# Mutating a minibinder against a YtzH-like protein

The target is a YtzH-like family protein from Bacillaceae, possibly one domain of it.

Target sequence: MPMNSYDKLGLLTDILKNQSTEQYMTKDEYDQINRLTESLIAESQNDPNLLQALQHIQQLNVNNHQPFENQDVNQWLQLLDQTSLT

Starting binder: SSEERERLLEAMREEWEEAKRKAEERVAELAAANGWSDDDASFVAARQILPLKIRVQAIIKRLGVDFDDVDSIREFLPAFIEVARDFVRELQ

Here is the predicted structure of the unmutated complex.
Amino acid sequence: MPMNSYDKLGLLTDILKNQSTEQYMTKDEYDQINRLTESLIAESQNDPNLLQALQHIQQLNVNNHQPFENQDVNQWLQLLDQTSLT
Amino acid sequence: SSEERERLLEAMREEWEEAKRKAEERVAELAAANGWSDDDASFVAARQILPLKIRVQAIIKRLGVDFDDVDSIREFLPAFIEVARDFVRELQ
């Protein structure tokens, strides 16, 4: 397994930061957010705050092919930063 | 001209797709050698490609690129190609 949960979370947060800053999301990034959140949700069943944030990201990404709002992204980044996925 | 603008945009698109393809090809070699799943390979490839996007975005911002202006695109193209080709060399 070349990327553990910490590595996947780092990638997810980097994609979210980039699309929030640039207000642009590629189709590949949209697909990657779906794959990353699905994988991380499966690995995070014991962290309810992280699980809730990941599920929220997943739900909004499925319903929206546009960049996320900065306020939503900042809220998720704060929650993700509080997790002990190391 | 509109025709030149389209040729320059197509050249950029081709260079971008080639850089992505090279990254994916390198990761596919590693995945085959190490028995990675397709999802794991896609995560690794995405992690490699994101820095390239960020570098290109930085150049666009620095030059103030206007994609409706052929002169602006012409100024941007050499820097874009250099970054894309440096990225491919770093994959090695």

All structures here are computed, and the effect of each mutation is inferred from those predictions rather than measured.

## Q57E/K61R

In the binder's second helix, Q57 hydrogen-bonds to the target's N18 and rests against its E22, while K61 has no steady contact. Is Q57E/K61R predicted to be deleterious to binding?

No, it is advantageous, and becomes the running best. E57 keeps both contacts, although it puts a negative charge near E22. R61 forms a salt bridge with E22, which may outweigh that repulsion.

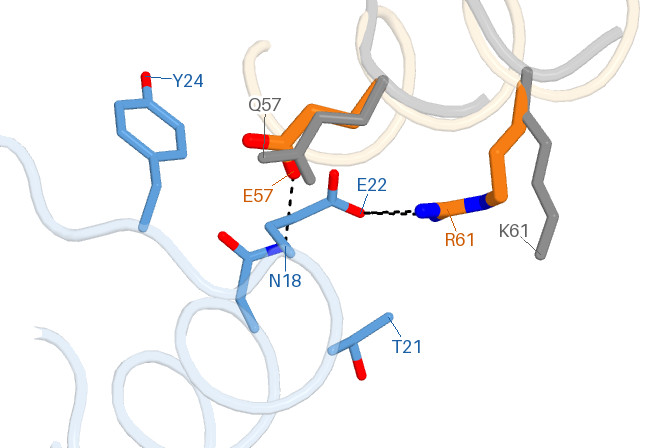
Q57E/K61R beside target N18, T21, E22 and Y24, with old side chains gray, new ones orange and target residues blue. Dashes in these pictures mark polar contacts in a single prediction; the description keeps to bonds found in a majority of the models.

## W36R/F43E

The binder's loop residue W36 touches target P2. F43, in the second helix, nestles among target M3, K8, Q32, R35, L36 and S39. What happens to predicted affinity with W36R/F43E?

It falls steeply, and no reliable pose emerges. Both aromatic rings give way to charged groups, and burying a glutamate in the largely nonpolar space around F43 is probably costly.

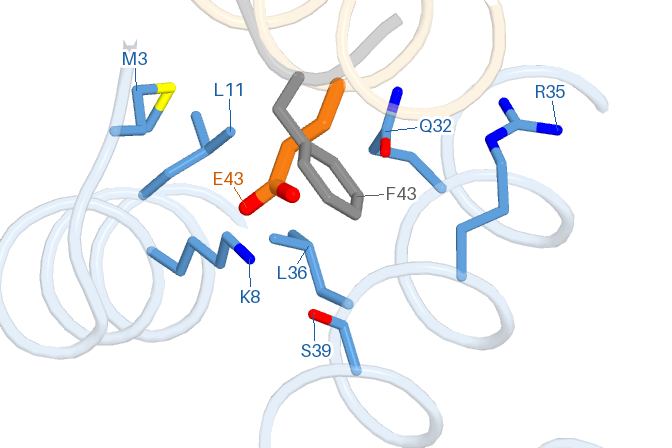
F43E overlaid on the earlier pose, with target M3, K8, R35 and L36.

## D39E/L50K

On the binder's second helix, D39 grazes target R35, and L50 lies against target D14 and I15. Is D39E/L50K a predicted gain, loss or wash?

A large loss, with no dependable placement of the binder. Lysine might in principle pair with D14, but it probably covers the nonpolar I15 less well than leucine does.

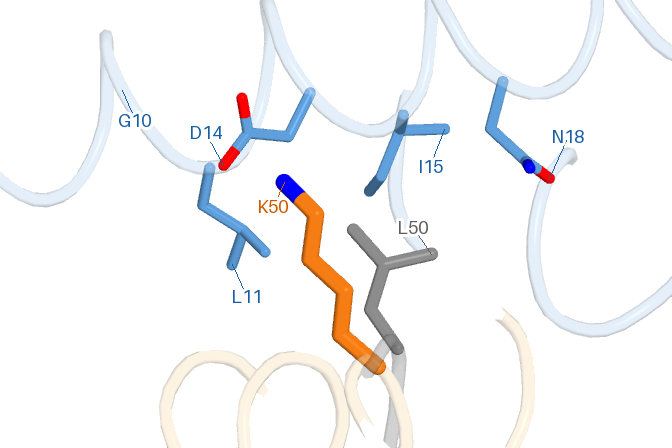
L50K overlaid on the earlier pose, with target L11, D14, I15 and N18.

## F43Y/A46S/L50I

Binder F43 fills its pocket, A46 touches target Q32 one turn along, and L50 covers target D14 and I15. Is F43Y/A46S/L50I expected to harm binding?

Yes, severely, and the pose becomes uncertain. Two added hydroxyls and a shifted branch point look modest, which suggests that this face needs a close, nonpolar fit.

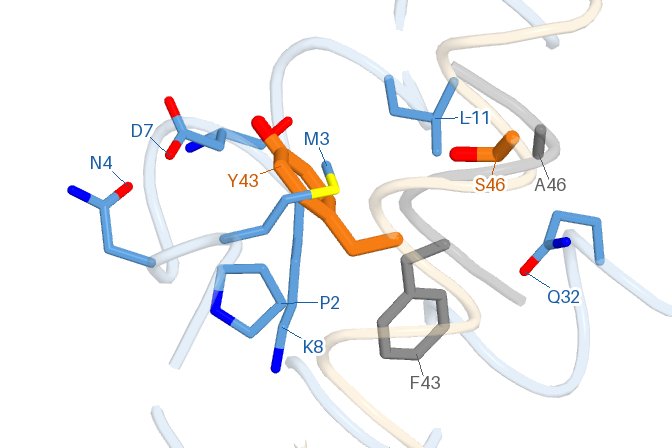
F43Y/A46S overlaid on the earlier pose, with target M3, K8, L11 and Q32.

## F43W/E57N/R61H

Binder F43 occupies the pocket by target M3 and L36. Farther along the helix, E57 bonds to target N18 and R61 pairs with target E22. How does predicted affinity respond to F43W/E57N/R61H?

It drops sharply. W43 retains most pocket contacts and N57 bonds to target N18 and T21, but H61 only brushes T21 and Q23, giving up the salt bridge. Binder S42 loses its backbone hydrogen bond to target Q32, and binder K53 its bonds to target N18 and E29. The larger ring may displace the helix.

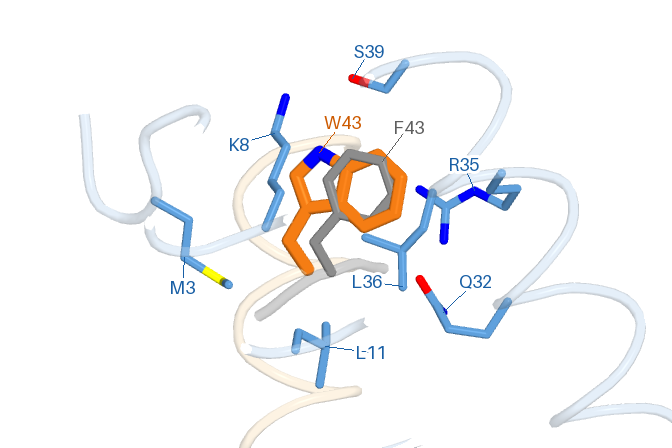
F43W among target M3, K8, Q32, R35, L36 and S39.

## D39N/L50M/I54V

Binder L50 sits on target D14 and I15, while D39 and I54 on the same helix just reach target R35 and N18, respectively. Does D39N/L50M/I54V predict a gain, a loss or a wash?

A loss. All three replacements touch the same partners as before, so the contacts do not explain the decline.

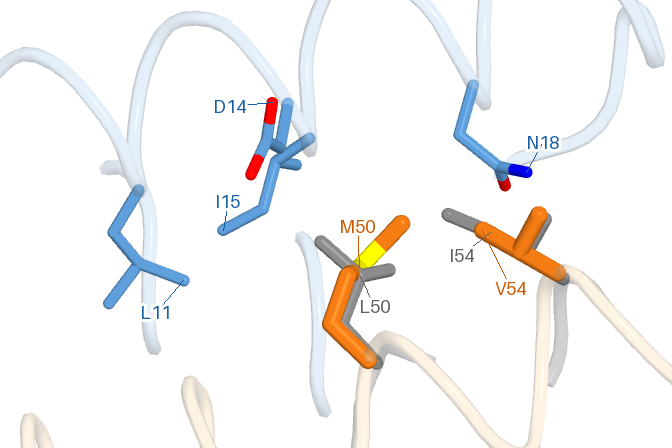
L50M/I54V beside target L11, D14, I15 and N18.

## K20F/F43L

K20, in the binder's first helix, forms a salt bridge with target D28, and F43 spans its pocket. Is K20F/F43L deleterious to predicted binding?

Yes. F20 finds no steady partner, and L43 reaches only target L36. Binder R47 picks up target D7 and L11, but the S42 bond to target Q32 and the K53 bond to target N18 disappear. A lost charge pair and an underfilled pocket could both contribute.

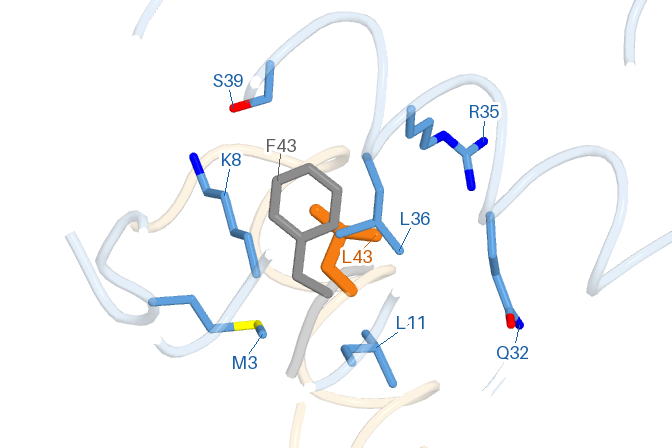
F43L among target M3, K8, Q32, R35, L36 and S39.

## D40R/K53R

In the binder's second helix, D40 touches target P2. K53 hydrogen-bonds to target N18, leans on Y24 and pairs with E29. What happens to modelled affinity with D40R/K53R?

It plunges, and the complex has no trustworthy pose. R53 keeps the positive charge, but its broad tip may not fit where lysine does. The charge reversal at 40 could equally be responsible.

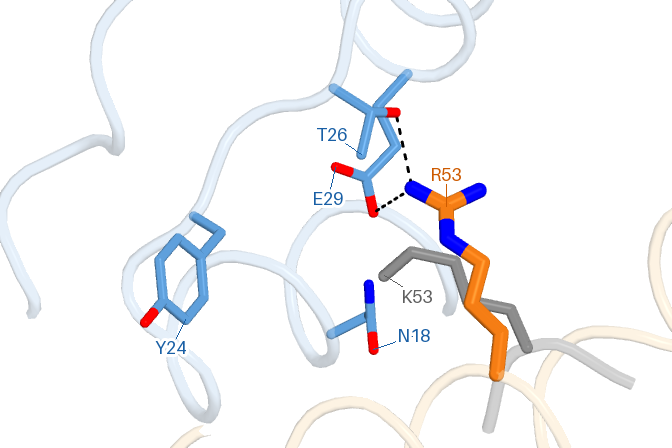
K53R beside target N18, Y24, T26 and E29.

## R47M/E57D

Binder R47, midway along the second helix, rests on target M3, and E57 contacts target N18 and E22. For R47M/E57D, is the prediction gain, loss or wash?

A heavy loss. M47 touches target M3 and L11. D57 keeps the N18 bond and stays near E22's like charge, but no longer packs against it. These small shifts hardly account for the size of the drop.

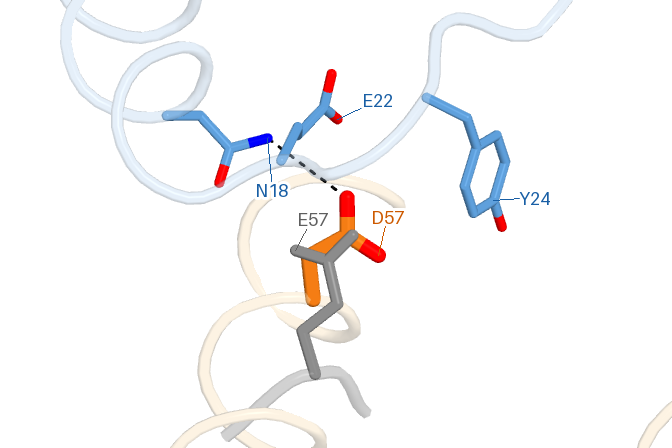
E57D beside target N18, E22 and Y24.

## F43Y/A46R

Binder F43 is enclosed in its pocket, and the small A46 lies against target Q32. Is F43Y/A46R predicted to impair binding?

Yes, greatly, leaving no convincing pose. Arginine may be too bulky for the space at 46, and tyrosine's hydroxyl may again suit the pocket poorly.

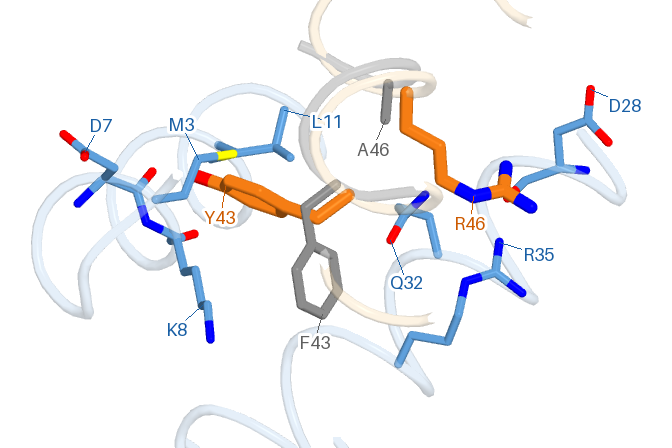
F43Y/A46R overlaid on the earlier pose, with target M3, K8, Q32 and R35.

## S2G/E24R/D39L

S2 and E24, in the binder's first helix, have no steady target contacts, and D39 only skims target R35. What happens to predicted affinity with S2G/E24R/D39L?

It rises, and this design becomes the running best, retaining Q57E/K61R. G2 stays clear of the target, R24 forms a salt bridge with target D28, and L39 packs against R35. Binder L50 also reaches target N18, while S42 loses its backbone bond to target Q32. The new charge pair and leucine's probable fit along arginine's hydrocarbon stem may both help.

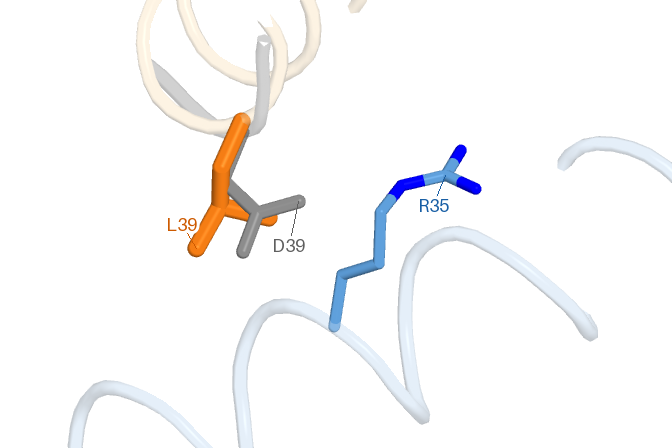
D39L beside target R35.

## R47T/E57N

Binder R47 touches target M3, while E57 bonds to target N18 and rests on E22. Should we expect gain, loss or wash from R47T/E57N?

A large predicted loss. T47 touches target M3 and L11, as A46 now touches L11, but neither N57 nor K53 bonds to target N18. Binder S42 also stops packing on target R35. The shorter side chains may let the helix settle differently.

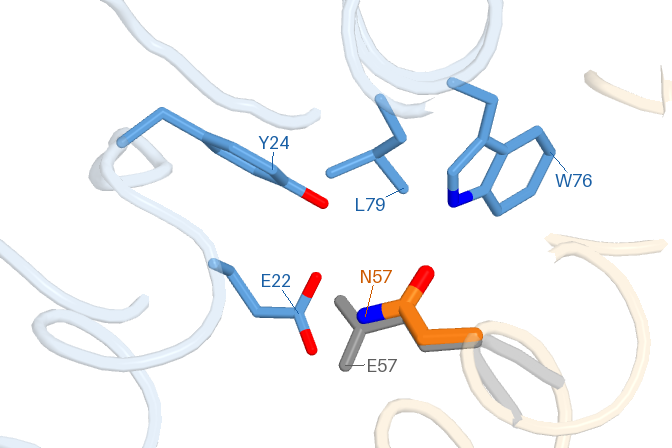
E57N with the old binder overlaid on the new pose, showing target E22, Y24, W76 and L79.

## E15A/I60R/F80Y

Binder E15, I60 and F80 lie in the first, second and third helices, respectively, and none steadily touches the target. Is E15A/I60R/F80Y deleterious to predicted binding?

No, it is about neutral, and the running best stands. A15 and Y80 remain out of contact. R60 gains a salt bridge with target E22, but binder L50 and K53 lose their contacts with target N18, perhaps cancelling the benefit.

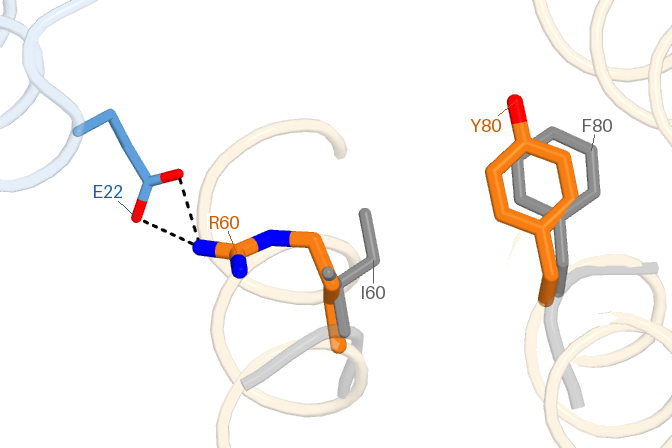
I60R/F80Y, with target E22.

## F43L/R47I/K53R

Binder F43 fills the pocket, R47 rests on target M3, and K53 links target N18 and E29. Where does predicted affinity go with F43L/R47I/K53R?

Far down, with no reliable pose. F43L and K53R have each appeared in a poorer design already, and combining them may weaken the helix's hold at two separate sites.

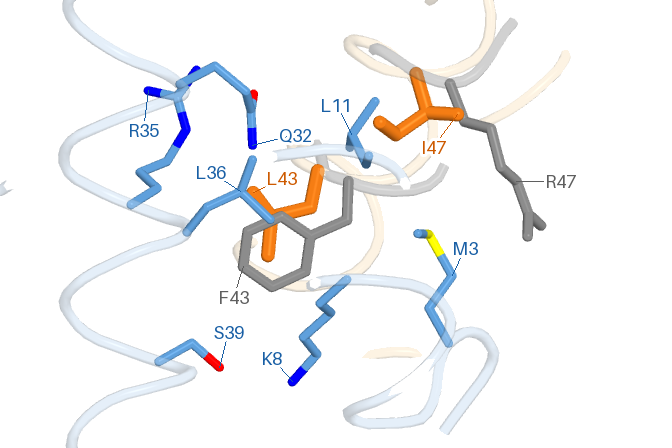
F43L/R47I overlaid on the earlier pose, with target M3, K8, L11 and L36.

## K20Y/F43Y/R47Y

Binder K20 pairs with target D28, while F43 and R47 both contact target M3. Is K20Y/F43Y/R47Y a computed gain, loss or wash?

A major loss, and the binder's position is unresolved. Tyrosine cannot reproduce K20's salt bridge, and rings at both 43 and 47 may crowd each other. Every design carrying Y43 has lacked a clear pose, though none tests it alone.

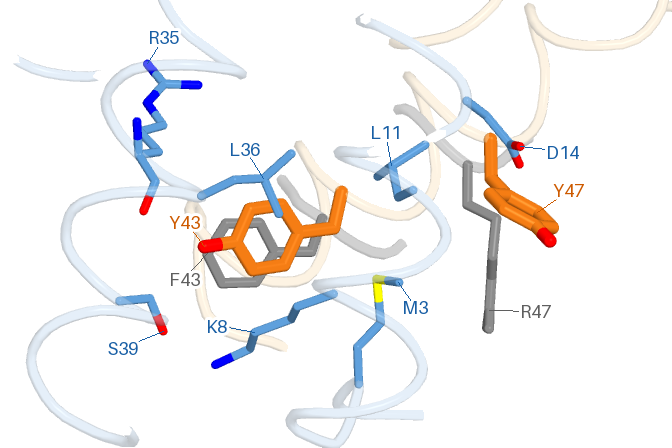
F43Y/R47Y near target M3, K8, L11, R35 and L36.

## L39D/R47W/L50Y

Along the binder's second helix, L39 lies on target R35, R47 on M3, and L50 on D14, I15 and N18. Is L39D/R47W/L50Y expected to hurt binding?

Yes, badly. W47 adds target D7, and Y50 adds target L11 and E29, hydrogen-bonding to N18 and E29. However, D39 scarcely reaches R35, and binder R24, S42 and F43 lose contacts with target D28, R35 and M3, respectively. The big rings may gain local contacts at the expense of the overall fit.

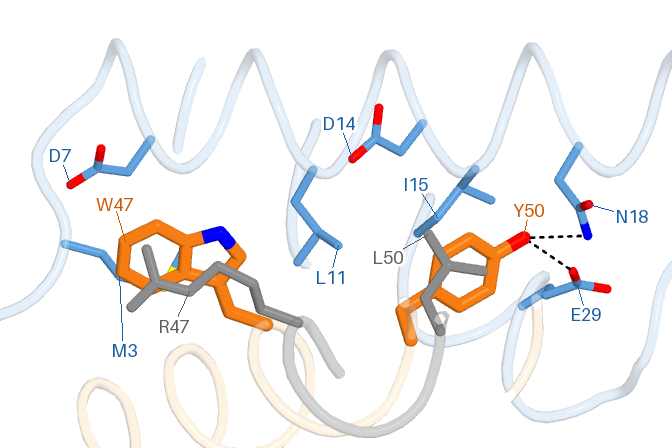
L50Y/R47W beside target M3, D7, D14, I15, N18 and E29.

## S42T/F43E/E57H

Binder S42 hydrogen-bonds to target R35 and packs against it, next to F43 in the pocket. E57 bonds to target N18. What does S42T/F43E/E57H do to predicted affinity?

Affinity falls a long way, and no credible pose remains. As before, a charge in place of the F43 ring is a likely cause, though the other mutations may contribute.

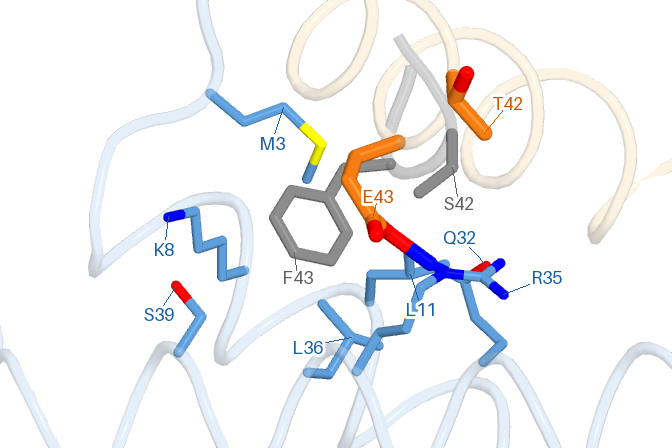
F43E/S42T among target M3, K8, Q32, R35 and L36.

## K22A/E57Q/F80A

The binder's K22 (first helix) and F80 (third helix) make no steady target contact, while E57 bonds to target N18 near the like-charged E22. Is K22A/E57Q/F80A a predicted gain, loss or wash?

A loss. Q57 keeps its contacts without the repulsion, binder R47 and K53 gain packing on target L11 and N18, and neither alanine touches the target. The interface does not explain the result; removing F80 might loosen the binder's own fold.

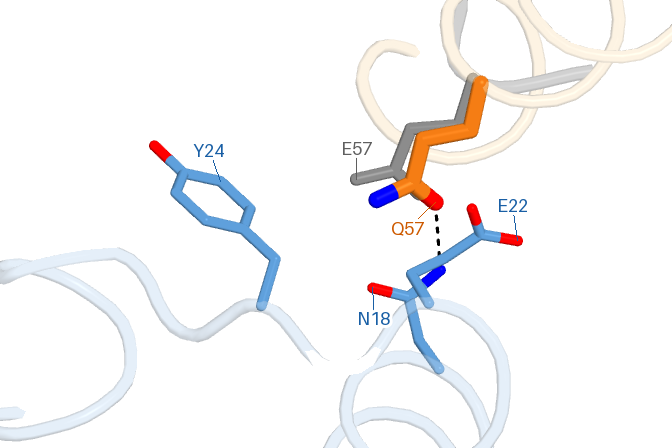
E57Q beside target N18, E22 and Y24.

## What this target wants from a binder

The best design carries S2G/E24R/D39L/Q57E/K61R. It is predicted to bind far better than the starting binder, with a confidently modelled interface.

Final binder: SGEERERLLEAMREEWEEAKRKARERVAELAAANGWSDLDASFVAARQILPLKIRVEAIIRRLGVDFDDVDSIREFLPAFIEVARDFVRELQ

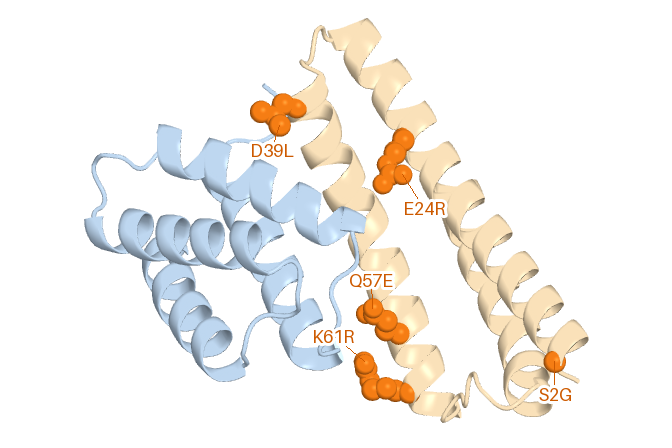
The final complex, with the target pale blue, the binder pale orange and side chains that differ from the start as orange spheres.

The predictions favor a closely fitting second helix, although mutations always came in groups, so individual roles are inferred. Phenylalanine at 43 fills the pocket formed by target M3, K8, R35, L36 and S39, and leucine at 50 covers target D14, I15 and N18. Every design that replaced either fared worse. Around them, the favored binder keeps small residues at 42 and 46, arginine at 47 against target M3, leucine at 39 against target R35, and W36, D40 and V44 over target P2.

The predictions also favor positive side chains facing the target's acidic residues: binder K20 and R24 at D28, K53 at E29, and R61 at E22. Binder K53 and E57 both hydrogen-bond to target N18, and designs with other residues at these positions did less well.

The predictions argue against charge, a hydroxyl or a size change at 43, extra bulk at 46 and 50, and swaps that merely look conservative, such as K53R. They also caution against trusting a new contact that comes at the cost of established ones.